The target was a beta-lactamase enzyme family protein from Thermosyntropha lipolytica.

Target sequence: MISPSENMQGIMMIGFFIRPVLPRLYTLAVLLEQAGSGRIGLDEDYVLRAEDKYVQGTRVEGSGILKGMKPGKIYSYRELAYLMITASDNVAANIILDRIGFPIVNKNMLKYYFL

Starting minibinder sequence: MKVKFNFKKYKTDEEKIKELFKIFKKAFIEKHGPIDEEELKFVEEILKKIAKGLVEIGKDMGIEDEVEMNLNFL

All structures and effects on binding described here were predicted by computation, and none was measured in a laboratory.

The first design combined Glu39 to Met, Ile46 to Val, Glu68 to Asp and Leu74 to Tyr. Predicted affinity fell sharply, and the starting design remained the incumbent. Glu39, in the binder's second helix, had formed a salt bridge with the target's Arg19, which methionine cannot do, and valine offered less reach where Ile46 had rested on the target's Leu25. Either could have mattered, but the variant could not be placed reliably on the target, and no single substitution could be blamed.

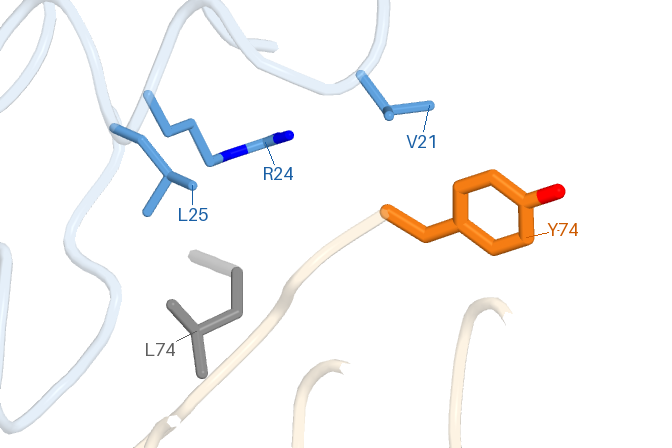
Leu74 to Tyr, laid onto the earlier design's pose near the target's Val21, Arg24 and Leu25, with the old side chain gray, the new one orange and target residues blue. These views use one predicted model apiece and draw its polar contacts as dashes; the text follows the consensus of the predictions, so the two can differ.

The next design changed Phe73 to Trp, and the predicted verdict was an improved binder. In the binder's C-terminal loop, Phe73 had sat against the target's Leu25, Leu28, Ile85 and Ser88, with a backbone hydrogen bond to Ser88. Tryptophan kept all of this and added a hydrogen bond to the backbone of Ile85. The indole probably suited the site because it pairs a broad nonpolar face with an NH donor that phenylalanine lacks. The binder's Ile35 also settled against the target's Arg19. This design became the incumbent.

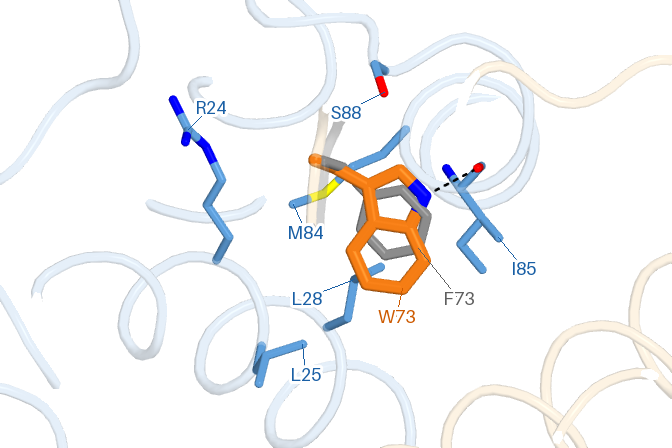
Phe73 to Trp among the target's Arg24, Leu25, Leu28, Met84, Ile85 and Ser88.

Asn72 to Asp yielded a binder expected to grip the target about as firmly as the incumbent, and it was not kept. Both versions of this loop residue made a backbone hydrogen bond to the target's Ser88, an interaction that need not depend on side-chain charge. Elsewhere, the binder's Met61 lost touch with the target's Glu79 at no evident cost.

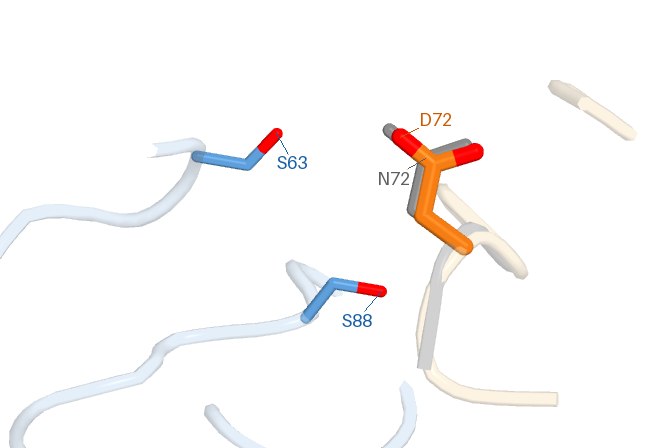
Asn72 to Asp beside the target's Ser63 and Ser88.

With the incumbent as the baseline, Ile35 to Val left predicted affinity about level. In the loop between the binder's helices, isoleucine had leaned on the target's Arg19, whereas the shorter valine only grazed it. That packing apparently contributed little, and Ile35 stayed.

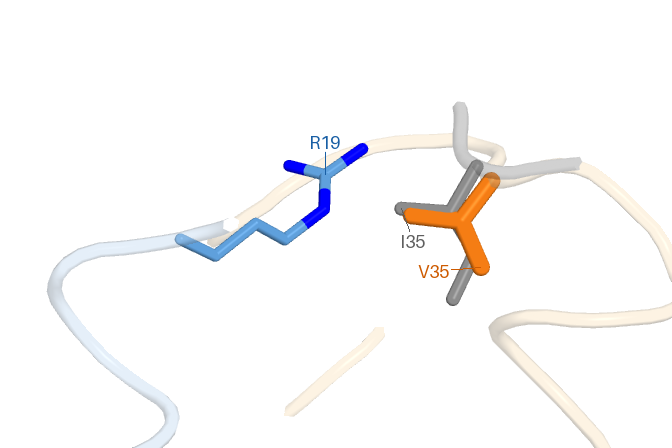
Ile35 to Val next to the target's Arg19.

After Val43 to Leu, Ile57 to Met, Glu68 to Phe and Leu74 to Ile, modelled affinity was reduced, and the set was dropped. In the second helix, Met57 kept the target's Arg78 and Tyr82 and also reached Ala81 and Ile85. However, Leu43 loosened the contact that valine had made with the target's Leu25, Ile74 had no lasting contact, and the binder's Ile35 left Arg19. Phe68 was as marginal as the glutamate. Wider contact at one position had not ensured a better design, though the cause of the decline was not isolated.

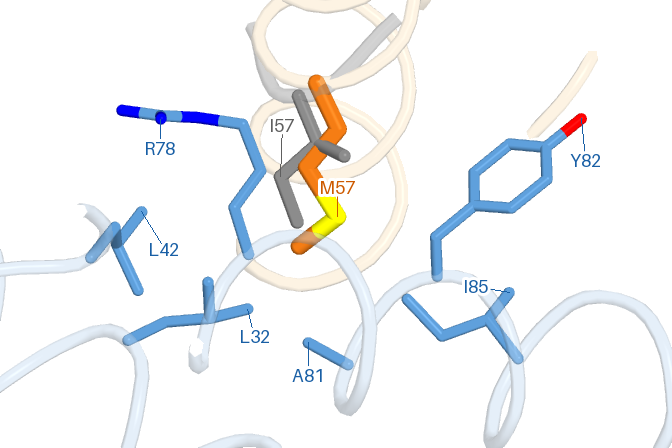
Ile57 to Met with the target's Leu32, Leu42, Arg78, Ala81, Tyr82 and Ile85.

The Val43 to Ile design was predicted to be an equivalent binder and was set aside. Valine had packed against the target's Leu25, while isoleucine only skimmed Leu22 and Leu25, and the binder's Ile35 again slipped off Arg19. As with leucine, extra bulk here brought no closer packing.

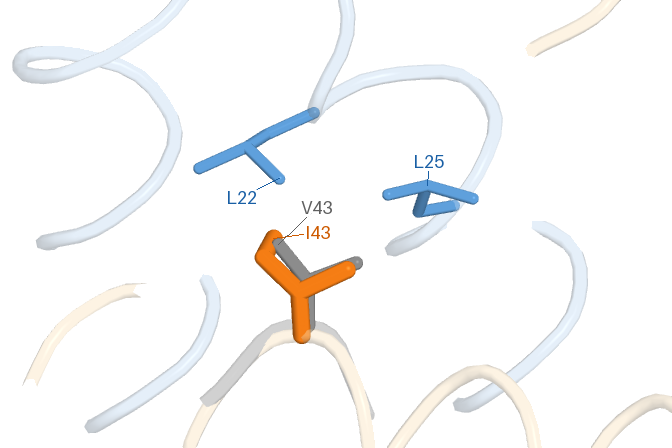
Ile43 in place of Val43, near the target's Leu22 and Leu25.

Ile46 to Met gave a modelled grip much like the incumbent's. Isoleucine had contacted the target's Leu25, and the longer, flexible methionine extended along the same target helix to Tyr26 and Ala29. Meanwhile, the binder's Phe42 lost the target's Ile11, and Met61 lost Glu79. Gains and losses may have cancelled, and the incumbent stood.

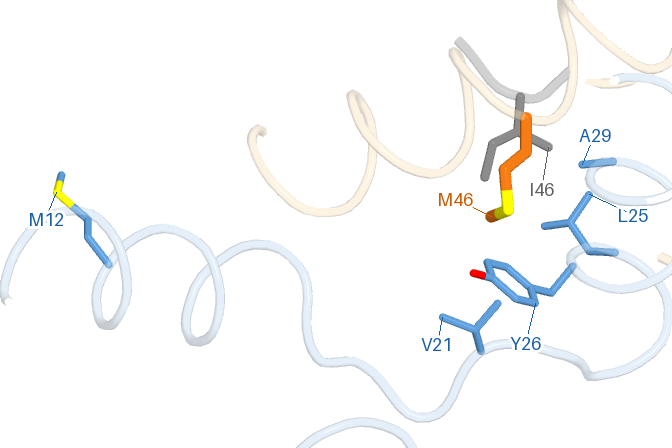
Ile46 to Met with the target's Met12, Val21, Leu25, Tyr26 and Ala29.

Against the incumbent, Phe24 to Ile, Ile50 to Val, Asp60 to Glu and Leu74 to Val together lowered predicted affinity steeply and were discarded. No dependable bound arrangement emerged, so only the old contacts offered clues. Ile50 had occupied the target's hydrophobic patch around Leu28 and Ile85, where valine might leave a gap. Asp60 had paired with the target's Arg78, and glutamate would retain the charge but shift its position. Phe24 and Leu74 had barely met the target, although Phe24 may have supported the binder's own fold.

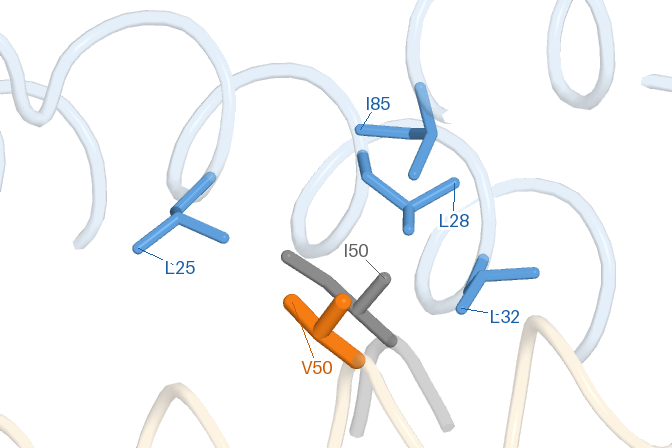
Ile50 to Val with the target's Leu25, Leu28, Leu32 and Ile85.

Computed affinity after Ile35 to Leu was essentially unchanged, and the substitution was not adopted. Like valine, leucine made only glancing contact with the target's Arg19, again suggesting that close packing from this loop position was dispensable.

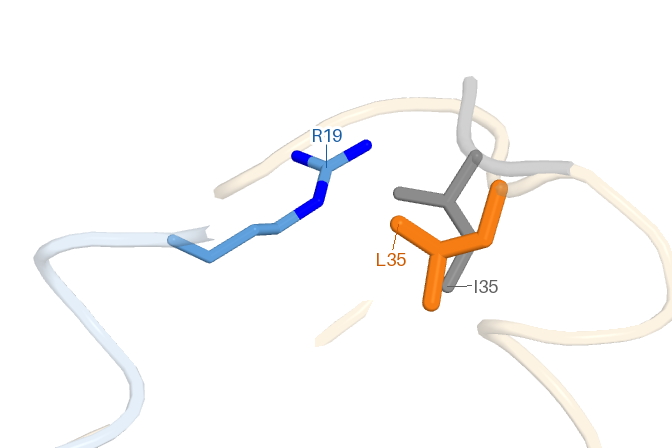
Ile35 to Leu next to the target's Arg19.

A design carrying Lys26 to Glu, Ile46 to Met, Lys49 to Ile and Asn72 to Asp was judged an improved binder in the prediction. In the incumbent, Lys49 had lain against the target's Met8. Ile49 instead packed on the target's Ala29, Leu32 and Glu33, while Met46 spanned Leu25, Tyr26 and Ala29, so neighboring turns of the binder's second helix presented nonpolar side chains to the same target helix. Asp72 kept the backbone bond to Ser88, and the binder's residue 26 had no stable target contact in either form.

Because Met46 and Asp72 had each been neutral alone, Ile49 was a plausible contributor, but it was never separated from Glu26 or from an effect of the combination. All four substitutions were carried forward in the new incumbent.

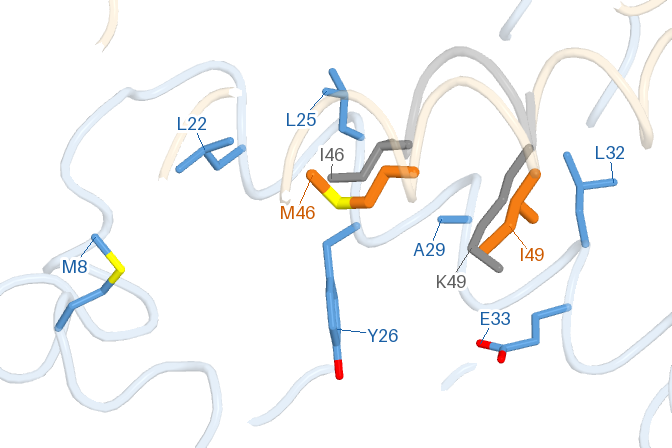
Ile46 to Met and Lys49 to Ile with the target's Met8, Leu22, Leu25, Tyr26, Ala29, Leu32 and Glu33.

Pro34 to Asn, Leu47 to Ile, Ile57 to Phe and Glu68 to Tyr produced a binder expected to hold the target less firmly, so the incumbent remained. Phe57 added the target's Leu32, Ala81 and Ile85 to the existing Arg78 and Tyr82 contacts. Yet the binder's Ile50 lost Leu32, Met46 lost Tyr26, and Ile47 only brushed Leu25, where leucine had packed. Asn34 and Tyr68 offered little or no contact. The large ring may have displaced its neighbors, but the branched Ile47 or the loss of a loop proline could also have been responsible.

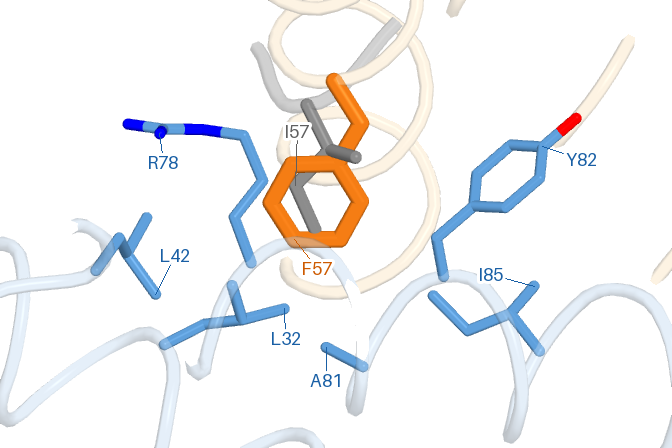
Ile57 to Phe with the target's Leu32, Leu42, Arg78, Ala81, Tyr82 and Ile85.

Relative to the incumbent, Phe42 to Trp kept predicted affinity near baseline and was not retained. Phenylalanine, early in the second helix, had rested on the target's Leu22, while tryptophan lay against Ile11 and Ile14. Trading one nonpolar surface for another seemed to offer no net benefit.

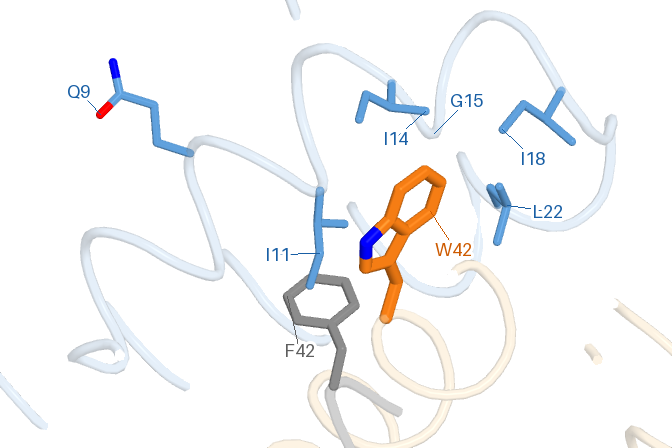
Phe42 to Trp with the target's Gln9, Ile11, Ile14, Gly15, Ile18 and Leu22.

Following Phe28 to Trp, Pro34 to Val, Asp60 to Gln and Asn70 to Arg, modelled affinity declined, and the design was rejected. Neutral Gln60 still touched the target's Arg78 but could not form the salt bridge. In the binder's second strand, Arg70 preserved the backbone bonds with the target's Thr86 and Ser88 but lost asparagine's hydrogen bond to Ser63. Trp28 contacted the target's Leu25 instead of Val21, Val34 made no lasting contact, and the binder's Ile50 exchanged Ile85 for Ala29. The lost polar interactions offered a reasonable explanation, though neither was tested alone.

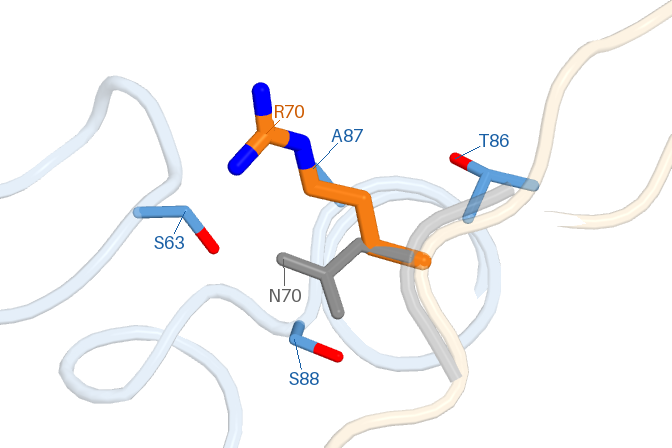
Asn70 to Arg with the target's Ser63, Thr86, Ala87 and Ser88.

For Glu68 to Arg, the computed verdict was an equivalent binder, and Glu68 stayed. Either side chain at this strand position scarcely reached the target's Thr86, which probably explained why even a charge reversal went unnoticed.

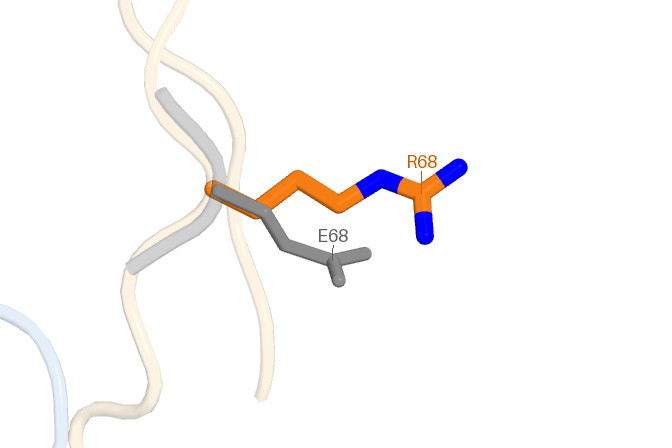
Glu68 to Arg, with no target residue close enough to be drawn.

Leu47 to Tyr yielded a far weaker predicted grip than the incumbent's and was discarded. Tyrosine still packed on the target's Leu25, as leucine had, and the only contact lost was between the binder's Met46 and the target's Tyr26. The contacts did not explain so large a drop. A bulky ring with a polar hydroxyl may have fitted poorly into a space suited to leucine.

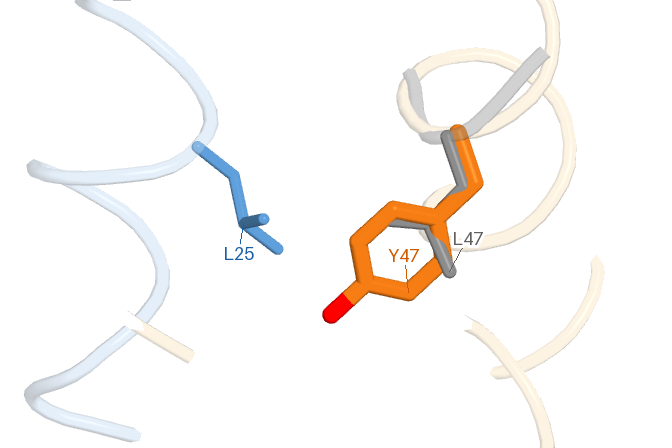
Leu47 to Tyr beside the target's Leu25.

Compared with the incumbent, Trp73 to Ser lowered predicted affinity greatly and was rejected. Serine gave up the packing on the target's Leu25, Leu28, Ile85 and Ser88, along with the hydrogen bonds to Ile85 and Ser88, and made just a backbone bond to Arg24. The binder's Asn70 also lost its bond to Ser63, and Asp72 its bond to Ser88. The large ring had apparently both filled a hydrophobic site and held the surrounding segment in place.

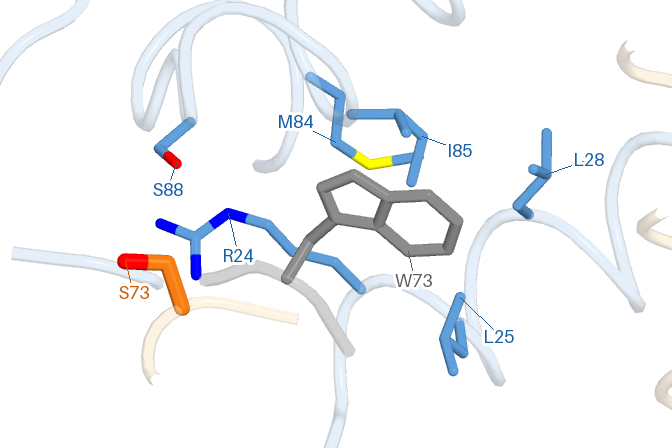
Trp73 to Ser with the target's Arg24, Leu25, Leu28, Met84, Ile85 and Ser88.

The best design overall carried Lys26 to Glu, Ile46 to Met, Lys49 to Ile, Asn72 to Asp and Phe73 to Trp. It had a confidently modelled interface and was predicted to bind far better than the starting design.

Final sequence: MKVKFNFKKYKTDEEKIKELFKIFKEAFIEKHGPIDEEELKFVEEMLKIIAKGLVEIGKDMGIEDEVEMNLDWL

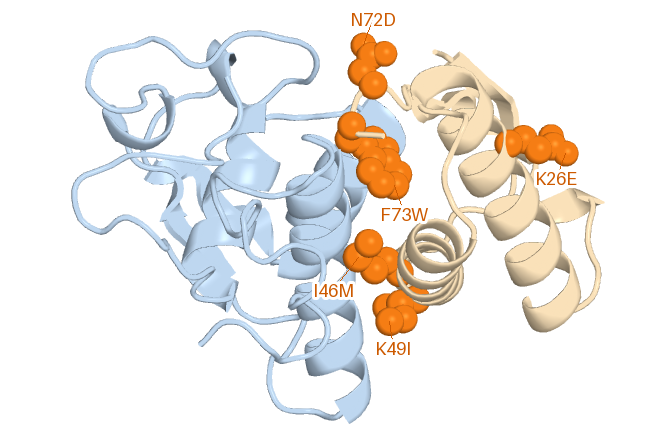
The final complex, with the target pale blue, the binder pale orange and side chains that differ from the start shown as orange spheres.

The predictions favored a binder that covered the target's hydrophobic surface around Leu25, Leu28, Ala29, Leu32, Tyr82 and Ile85. The clearest preference was at binder position 73, for a large aromatic side chain able to donate a hydrogen bond: tryptophan surpassed phenylalanine, and serine fell far behind. Along the second helix, the favored arrangement was aliphatic, with Val43, Met46, Leu47, Ile49, Ile50, Leu54, Ile57 and Met61, although Leu54 and Met61 were never varied. Around that surface, the predictions favored keeping acidic Glu39 and Asp60 opposite the target's Arg19 and Arg78, and Asn70 bonded to Ser63, Thr86 and Ser88. Those polar preferences rested on contacts and combined substitutions only.

Binder positions 35, 42, 68 and 72 tolerated the single substitutions tried but gained nothing from them. The changes to avoid, on these predictions, were a small polar residue at 73 and tyrosine at 47. Shrinking Ile50, removing either salt bridge or replacing Ile57 to reach more of the target also warranted caution, since each appeared only in designs predicted to bind less well.